Designing a minibinder against endoribonuclease YbeY

The binder covers a surface of YbeY, from the Parcubacteria group, where beta strands bearing charged and hydrophobic side chains meet two helical stretches. The starting design is a helical minibinder of 94 residues.

Target sequence: MVKVEFTGKRPRGVSPDSVKAWVRRTCREAGERGDLRVDIAVTDDTAIRRLNRTYRGIDRTTDVLSFPYDEGPEFVLTGERGGTRHLGEIVISLPRVKVQARRDGRRVRDEFALMVVHGTLHLLGFDHETESDERRMFSLQQDILMGLGIL

Starting binder sequence: RRPLTREELERILRAAGVDPERLTERARRTLLRAANYVVSSSNMGGALYALRRNAERLVRRNNTPDQRQRLASVRRMEALYEREGAAPIERALQ

A model of the two together, with the target as the first chain:
Amino acid sequence: MVKVEFTGKRPRGVSPDSVKAWVRRTCREAGERGDLRVDIAVTDDTAIRRLNRTYRGIDRTTDVLSFPYDEGPEFVLTGERGGTRHLGEIVISLPRVKVQARRDGRRVRDEFALMVVHGTLHLLGFDHETESDERRMFSLQQDILMGLGIL
Amino acid sequence: RRPLTREELERILRAAGVDPERLTERARRTLLRAANYVVSSSNMGGALYALRRNAERLVRRNNTPDQRQRLASVRRMEALYEREGAAPIERALQ
């Protein structure tokens, strides 16, 4: 149903099964069905700042970046289609998550879960470009996090 | 956008420092699909990032000469984009 490929250092208290559950819940609440794949990369402030500058034109660190795929890059590289829709990759700065968790009085795992849910919604095409889009996206995000016991 | 010609692909590869004459035919076909993916994308940089990440994953799963050629070529295209943006790719298409 949902596959998650994880690279980088997983935060303490975050199991692979937890990450799958967060992504699965997000996809379900967003109305997505079928077999899905999400990639999650955990990195540092330097690497994510470089990505933000290069691919967004913003020379600042950030907590999360999402790279949605229109077509699975694995199909592009191999010529073989699978039955799994590859949504994209979420890149998360662990140092930034830790700073934000401390600032907000939250566990690191809960802040990380927030980043995964937020990033997954972006891969699914949600945004916060307008006030209306922002309200809709964050309302859904809050409902998902509450259902997961994070909020 | 119409599919890239072989000539257009080779201009992009040469701009990235990849010698098309040293590629296997399989690697060349793959890079043609990859280049089409990039030029069709609304975010070329993001498309190159996605290709590199997934080429790295393919090498980890099955480290063959073809997989290594593809990864090396995608890395060079991404490096070109990091230095110069879309301009060299756009010039190759003219």

All structures and binding outcomes here come from computational prediction rather than measurement. Each candidate is made from, and compared with, the working design, meaning the best binder so far.

What does E78D, in binder helix 4, do? Prediction: computed binding is about unchanged. Glu78 hydrogen-bonds to target Tyr55, and the shorter aspartate keeps that bond while resting against the same residue. The starting sequence remains the working design.

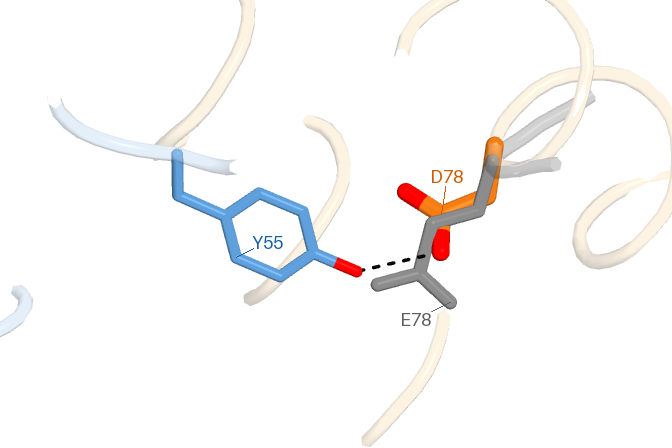
E78D near target Tyr55, with the old side chain gray, the new one orange and the target blue. The close-ups each come from a single predicted structure, whose polar contacts are dashed; the text goes by what most predictions agree on, which may be fewer bonds.

How do N54D in helix 3 and E82D in helix 4 fare together? Prediction: computed binding goes down, and both are dropped. Binder Asn54 originally hydrogen-bonds to target Tyr69 and touches Pro73, while binder Glu82 forms a salt bridge with target Arg50. The candidate cannot be placed reliably on the target, so its contacts are unknown and neither mutation can be singled out.

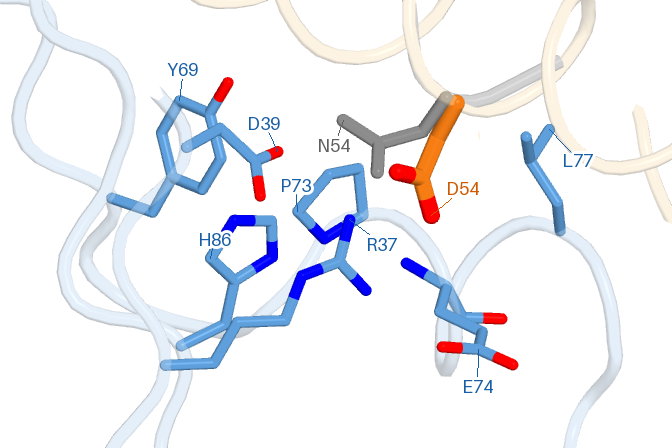
N54D among target residues including Tyr69, Pro73 and Glu74.

What follows from R33M in helix 2 with L51M in helix 3? Prediction: the pair is expected to hurt greatly and is discarded. In the working design, Arg33 hydrogen-bonds to the backbone of target Val76, and binder Leu51 lies against target Val76 and Leu77. Methionine cannot donate that bond, which may contribute, but no dependable complex emerges to show it.

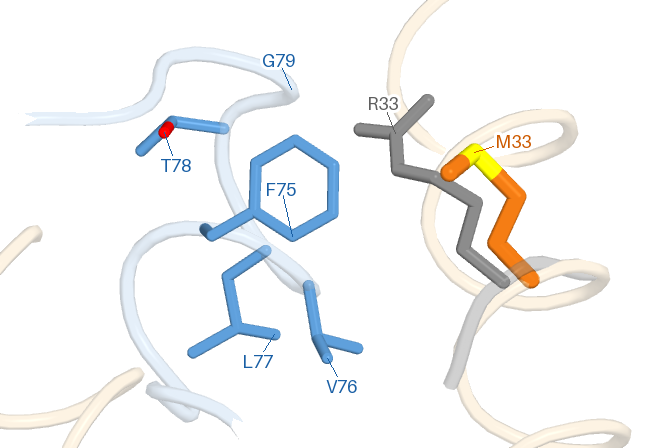
R33M laid onto the earlier design's pose, near target Val76, Leu77 and Thr78.

What happens with R53A, in helix 3? Prediction: the candidate is predicted to bind far more weakly, with no trustworthy placement. Binder Arg53 hydrogen-bonds to target Thr7 and forms a salt bridge with Glu89, both on strands. Alanine can do neither, suggesting that the arginine is a key anchor. Arg53 stays.

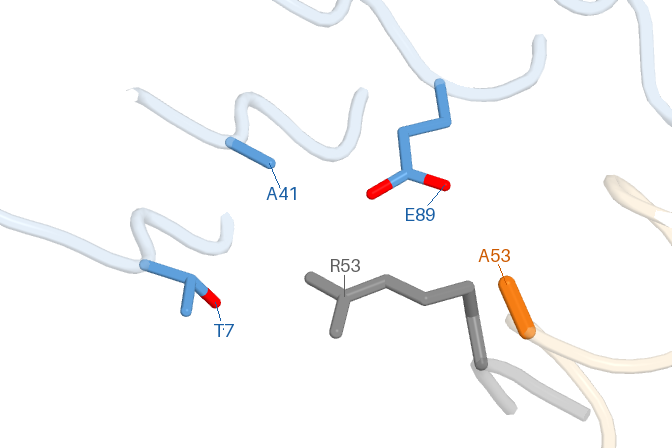
R53A with target Thr7, Ala41 and Glu89.

Does A50S, in helix 3, change anything? Prediction: it is expected to hurt, so Ala50 is retained. Both side chains sit against target Tyr69, and the contacts alone do not explain the difference. A hydroxyl may be costly to bury there.

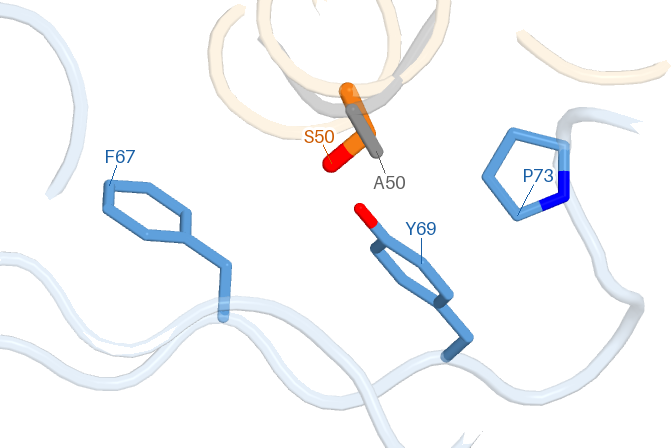
A50S beside target Phe67, Tyr69 and Pro73.

What is the effect of E78Y, in helix 4? Prediction: computed binding goes up, and this becomes the working design. The glutamate's hydrogen bond to target Tyr55 gives way to tyrosine contact with target Thr54. Elsewhere, binder Tyr37 gains a hydrogen bond to target Asp70, and binder Asn43 gains one to the backbone of target Tyr55, although binder Arg57 loses its salt bridge to target Glu89. The ring may seat the binder better against this target helix.

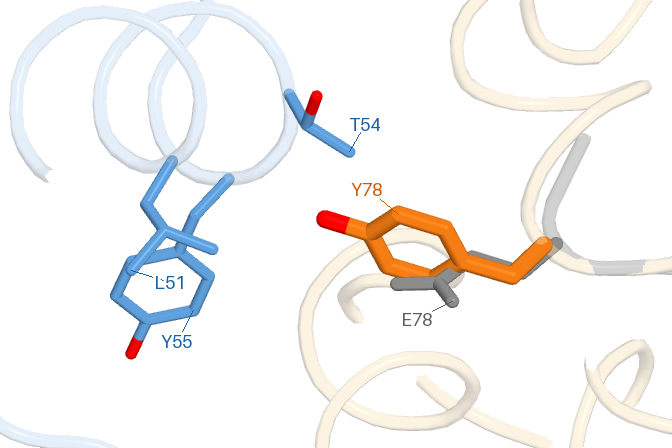
E78Y with target Leu51, Thr54 and Tyr55.

How does R33M fare alongside A55Y and L58V in helix 3? Prediction: the trio is predicted to impair binding severely and is not kept. Binder Met33 touches target Phe75 and Val76 but loses arginine's backbone bond. Binder Tyr55, replacing an alanine that only grazes target Leu77, presses against that leucine and bonds to the Val76 backbone. Binder Val58 keeps leucine's contact with target Thr78 but loses Leu77, as does binder Thr30. A disturbed fit around Leu77 is plausible, though no single mutation can be blamed.

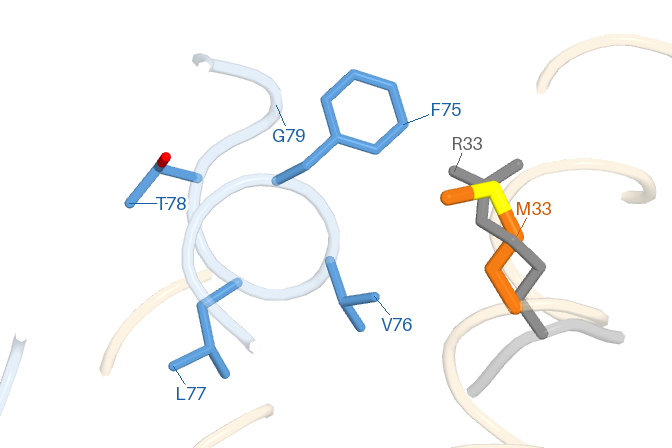
R33M near target Phe75, Val76 and Leu77.

What about N54T in helix 3 with Q94R at the binder's C terminus? Prediction: the candidate is predicted to bind more tightly, and both mutations carry forward. Binder Thr54 keeps asparagine's contact with target Pro73 and adds Leu77, perhaps through its methyl group. Binder Arg57 trades its salt bridge with target Glu5 for one with Glu74. Position 94 makes no lasting contact before or after, but the two mutations are not tested apart.

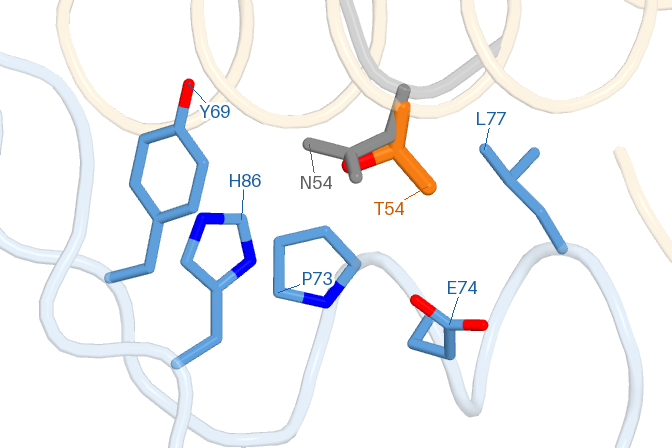
N54T with target Tyr69, Pro73 and Leu77 among its neighbours.

What does Y78E, restoring the original helix 4 residue, do now? Prediction: computed binding goes down, so Tyr78 stays. Glutamate recovers the hydrogen bond to target Tyr55, but binder positions 78 and 81 lose contact with target Thr54, and binder Asn43 loses its hold on target Tyr55. Aromatic packing here seems worth more than the recovered bond.

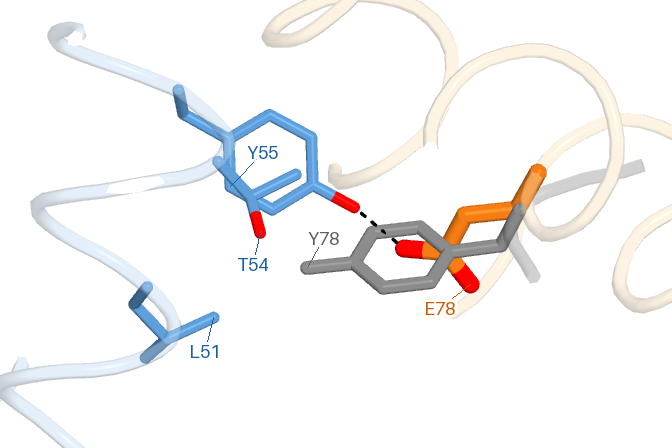
Y78E beside target Leu51, Thr54 and Tyr55.

How does the interface respond to G46A, in helix 3? Prediction: the mutation is predicted to impair binding and is set aside. Glycine only brushes target Tyr55 and Phe67, whereas alanine rests against Tyr55. Meanwhile, binder Tyr37 loses packing with target Asp70, Gly72 and Pro73. The added methyl may wedge the surfaces apart.

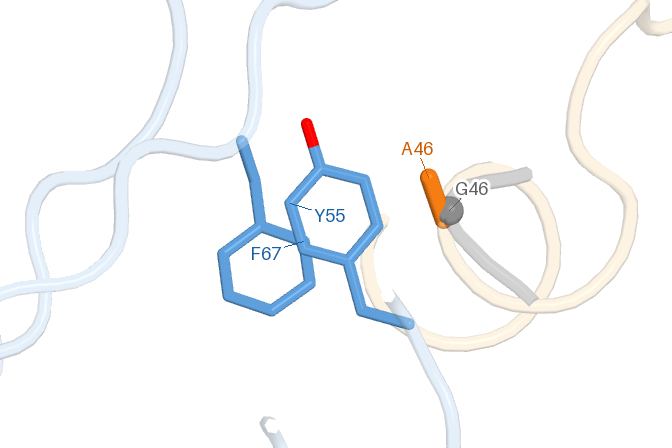
G46A with target Tyr55 and Phe67.

What comes of combining R33W in helix 2 with R53F and L58V in helix 3? Prediction: computed binding goes down sharply, and none is adopted. No reliable arrangement of the complex is found. The replaced residues bond to the backbone of target Val76, engage Thr7 and Glu89, and cover Leu77 and Thr78, respectively. Given R53A, losing binder Arg53 could be enough, but the others may contribute.

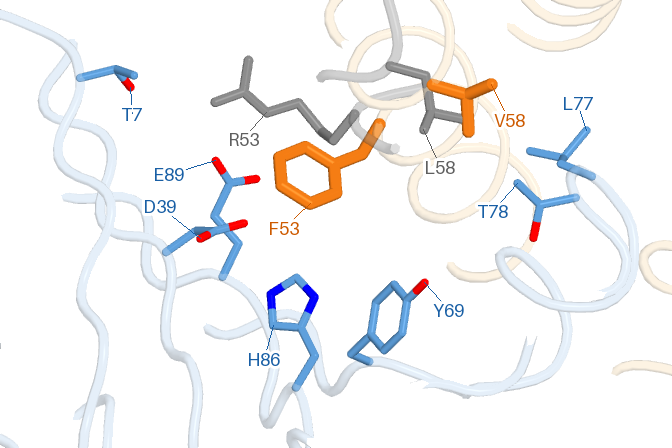
R53F and L58V near target Thr7, Leu77, Thr78 and Glu89.

What do A34I in helix 2 and A50V in helix 3 do together? Prediction: they are expected to hurt, and both alanines remain. Binder Ile34 reaches target Val76 and Leu77, where alanine scarcely meets Val76. Binder Val50 touches target Tyr69 and Pro73, just as alanine does. Crowding is possible, but the contacts give no clear cause.

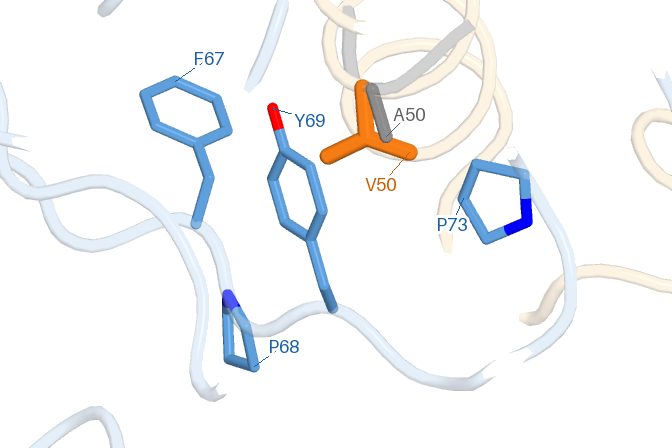
A50V beside target Phe67, Pro68, Tyr69 and Pro73.

How do S42D in a loop, T54G in helix 3 and R70I in helix 4 fare? Prediction: together they are predicted to improve binding, giving a new working design. Position 42 has no persistent target contact either way. Binder Gly54 only skims target Pro73 and Leu77, which threonine contacts more fully, and binder Ile70 loses arginine's hydrogen bond to the Leu77 backbone. Binder Arg33 now bonds to that backbone, while binder Tyr49 and Arg53 settle against target Val91 and Glu89, respectively. These shifts may outweigh the losses, which include binder Tyr37's bond to target Asp70.

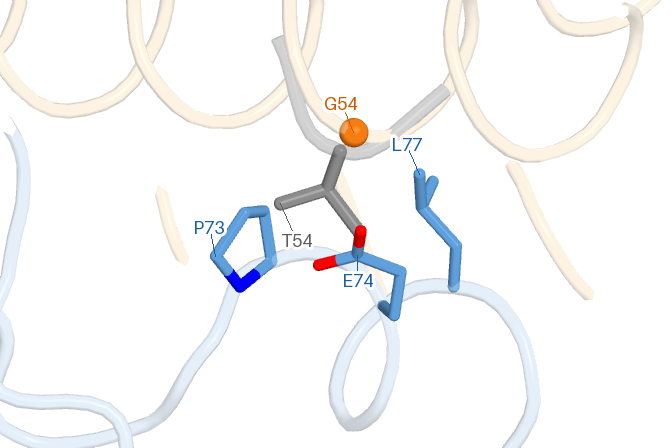
T54G with target Pro73, Glu74 and Leu77.

What results from Y37N in helix 2 with I70A in helix 4? Prediction: the pair is expected to help, and both join the working design. Binder Asn37 touches target Val76 as tyrosine does, and binder Ala70 gives up isoleucine's marginal contact with target Leu77. Binder Leu51 gains contact with target Pro73. Smaller side chains may let the helices settle closer, though their separate effects are unknown.

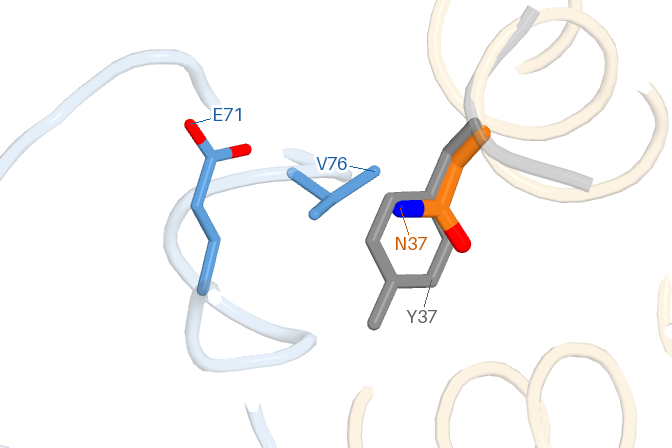
Y37N near target Glu71 and Val76.

What does A50Q, in helix 3, do? Prediction: the candidate is predicted to bind more weakly, so Ala50 stays. Glutamine keeps alanine's contacts with target Tyr69 and Pro73 and adds Phe67, while binder Arg57 gains bonds to target Tyr69 and Glu89. These gains do not explain the outcome. Taken with serine and valine, the result suggests a site suited to a side chain both small and nonpolar.

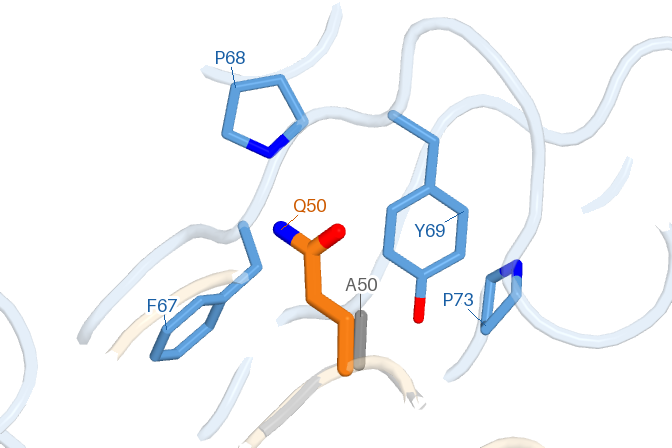
A50Q beside target Phe67, Pro68, Tyr69 and Pro73.

The best design overall carries Y37N, S42D, N54G, R70A, E78Y and Q94R. It is predicted to bind far more tightly than the start, and its interface is modelled with confidence.

Final binder sequence: RRPLTREELERILRAAGVDPERLTERARRTLLRAANNVVSSDNMGGALYALRRGAERLVRRNNTPDQRQALASVRRMYALYEREGAAPIERALR

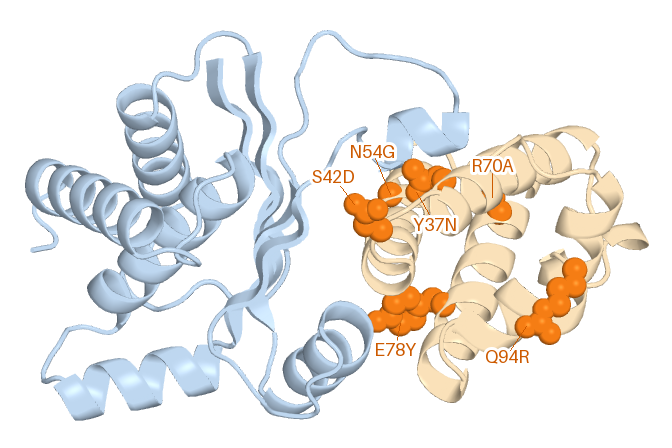
The whole final complex, with the target pale blue, the binder pale orange and side chains that differ from the start as orange spheres.

The predictions favor a binder whose helix 3 carries the interface. Against the strands, they favor arginine at binder position 53, pairing with target Glu89 and Thr7. Binder Tyr49 covers target Phe67 and Val91, and binder Arg57 and Arg61 meet acidic target residues, although these three are never varied. Around target Val76 and Leu77, the favored designs keep binder Leu51 and Leu58 for hydrophobic contact and Arg33 for backbone bonding, with support only from combined mutations. At binder position 78, tyrosine against target Thr54 is preferred to an acid.

The predictions also favor staying small, with glycine at binder position 46 and alanine at 50. Gly54, Asn37 and Ala70 fit that pattern, but each arrives with other mutations. The changes to avoid are removing binder Arg53, adding bulk at 46, adding bulk or polarity at 50, and replacing Arg33 together with either leucine that covers target Leu77.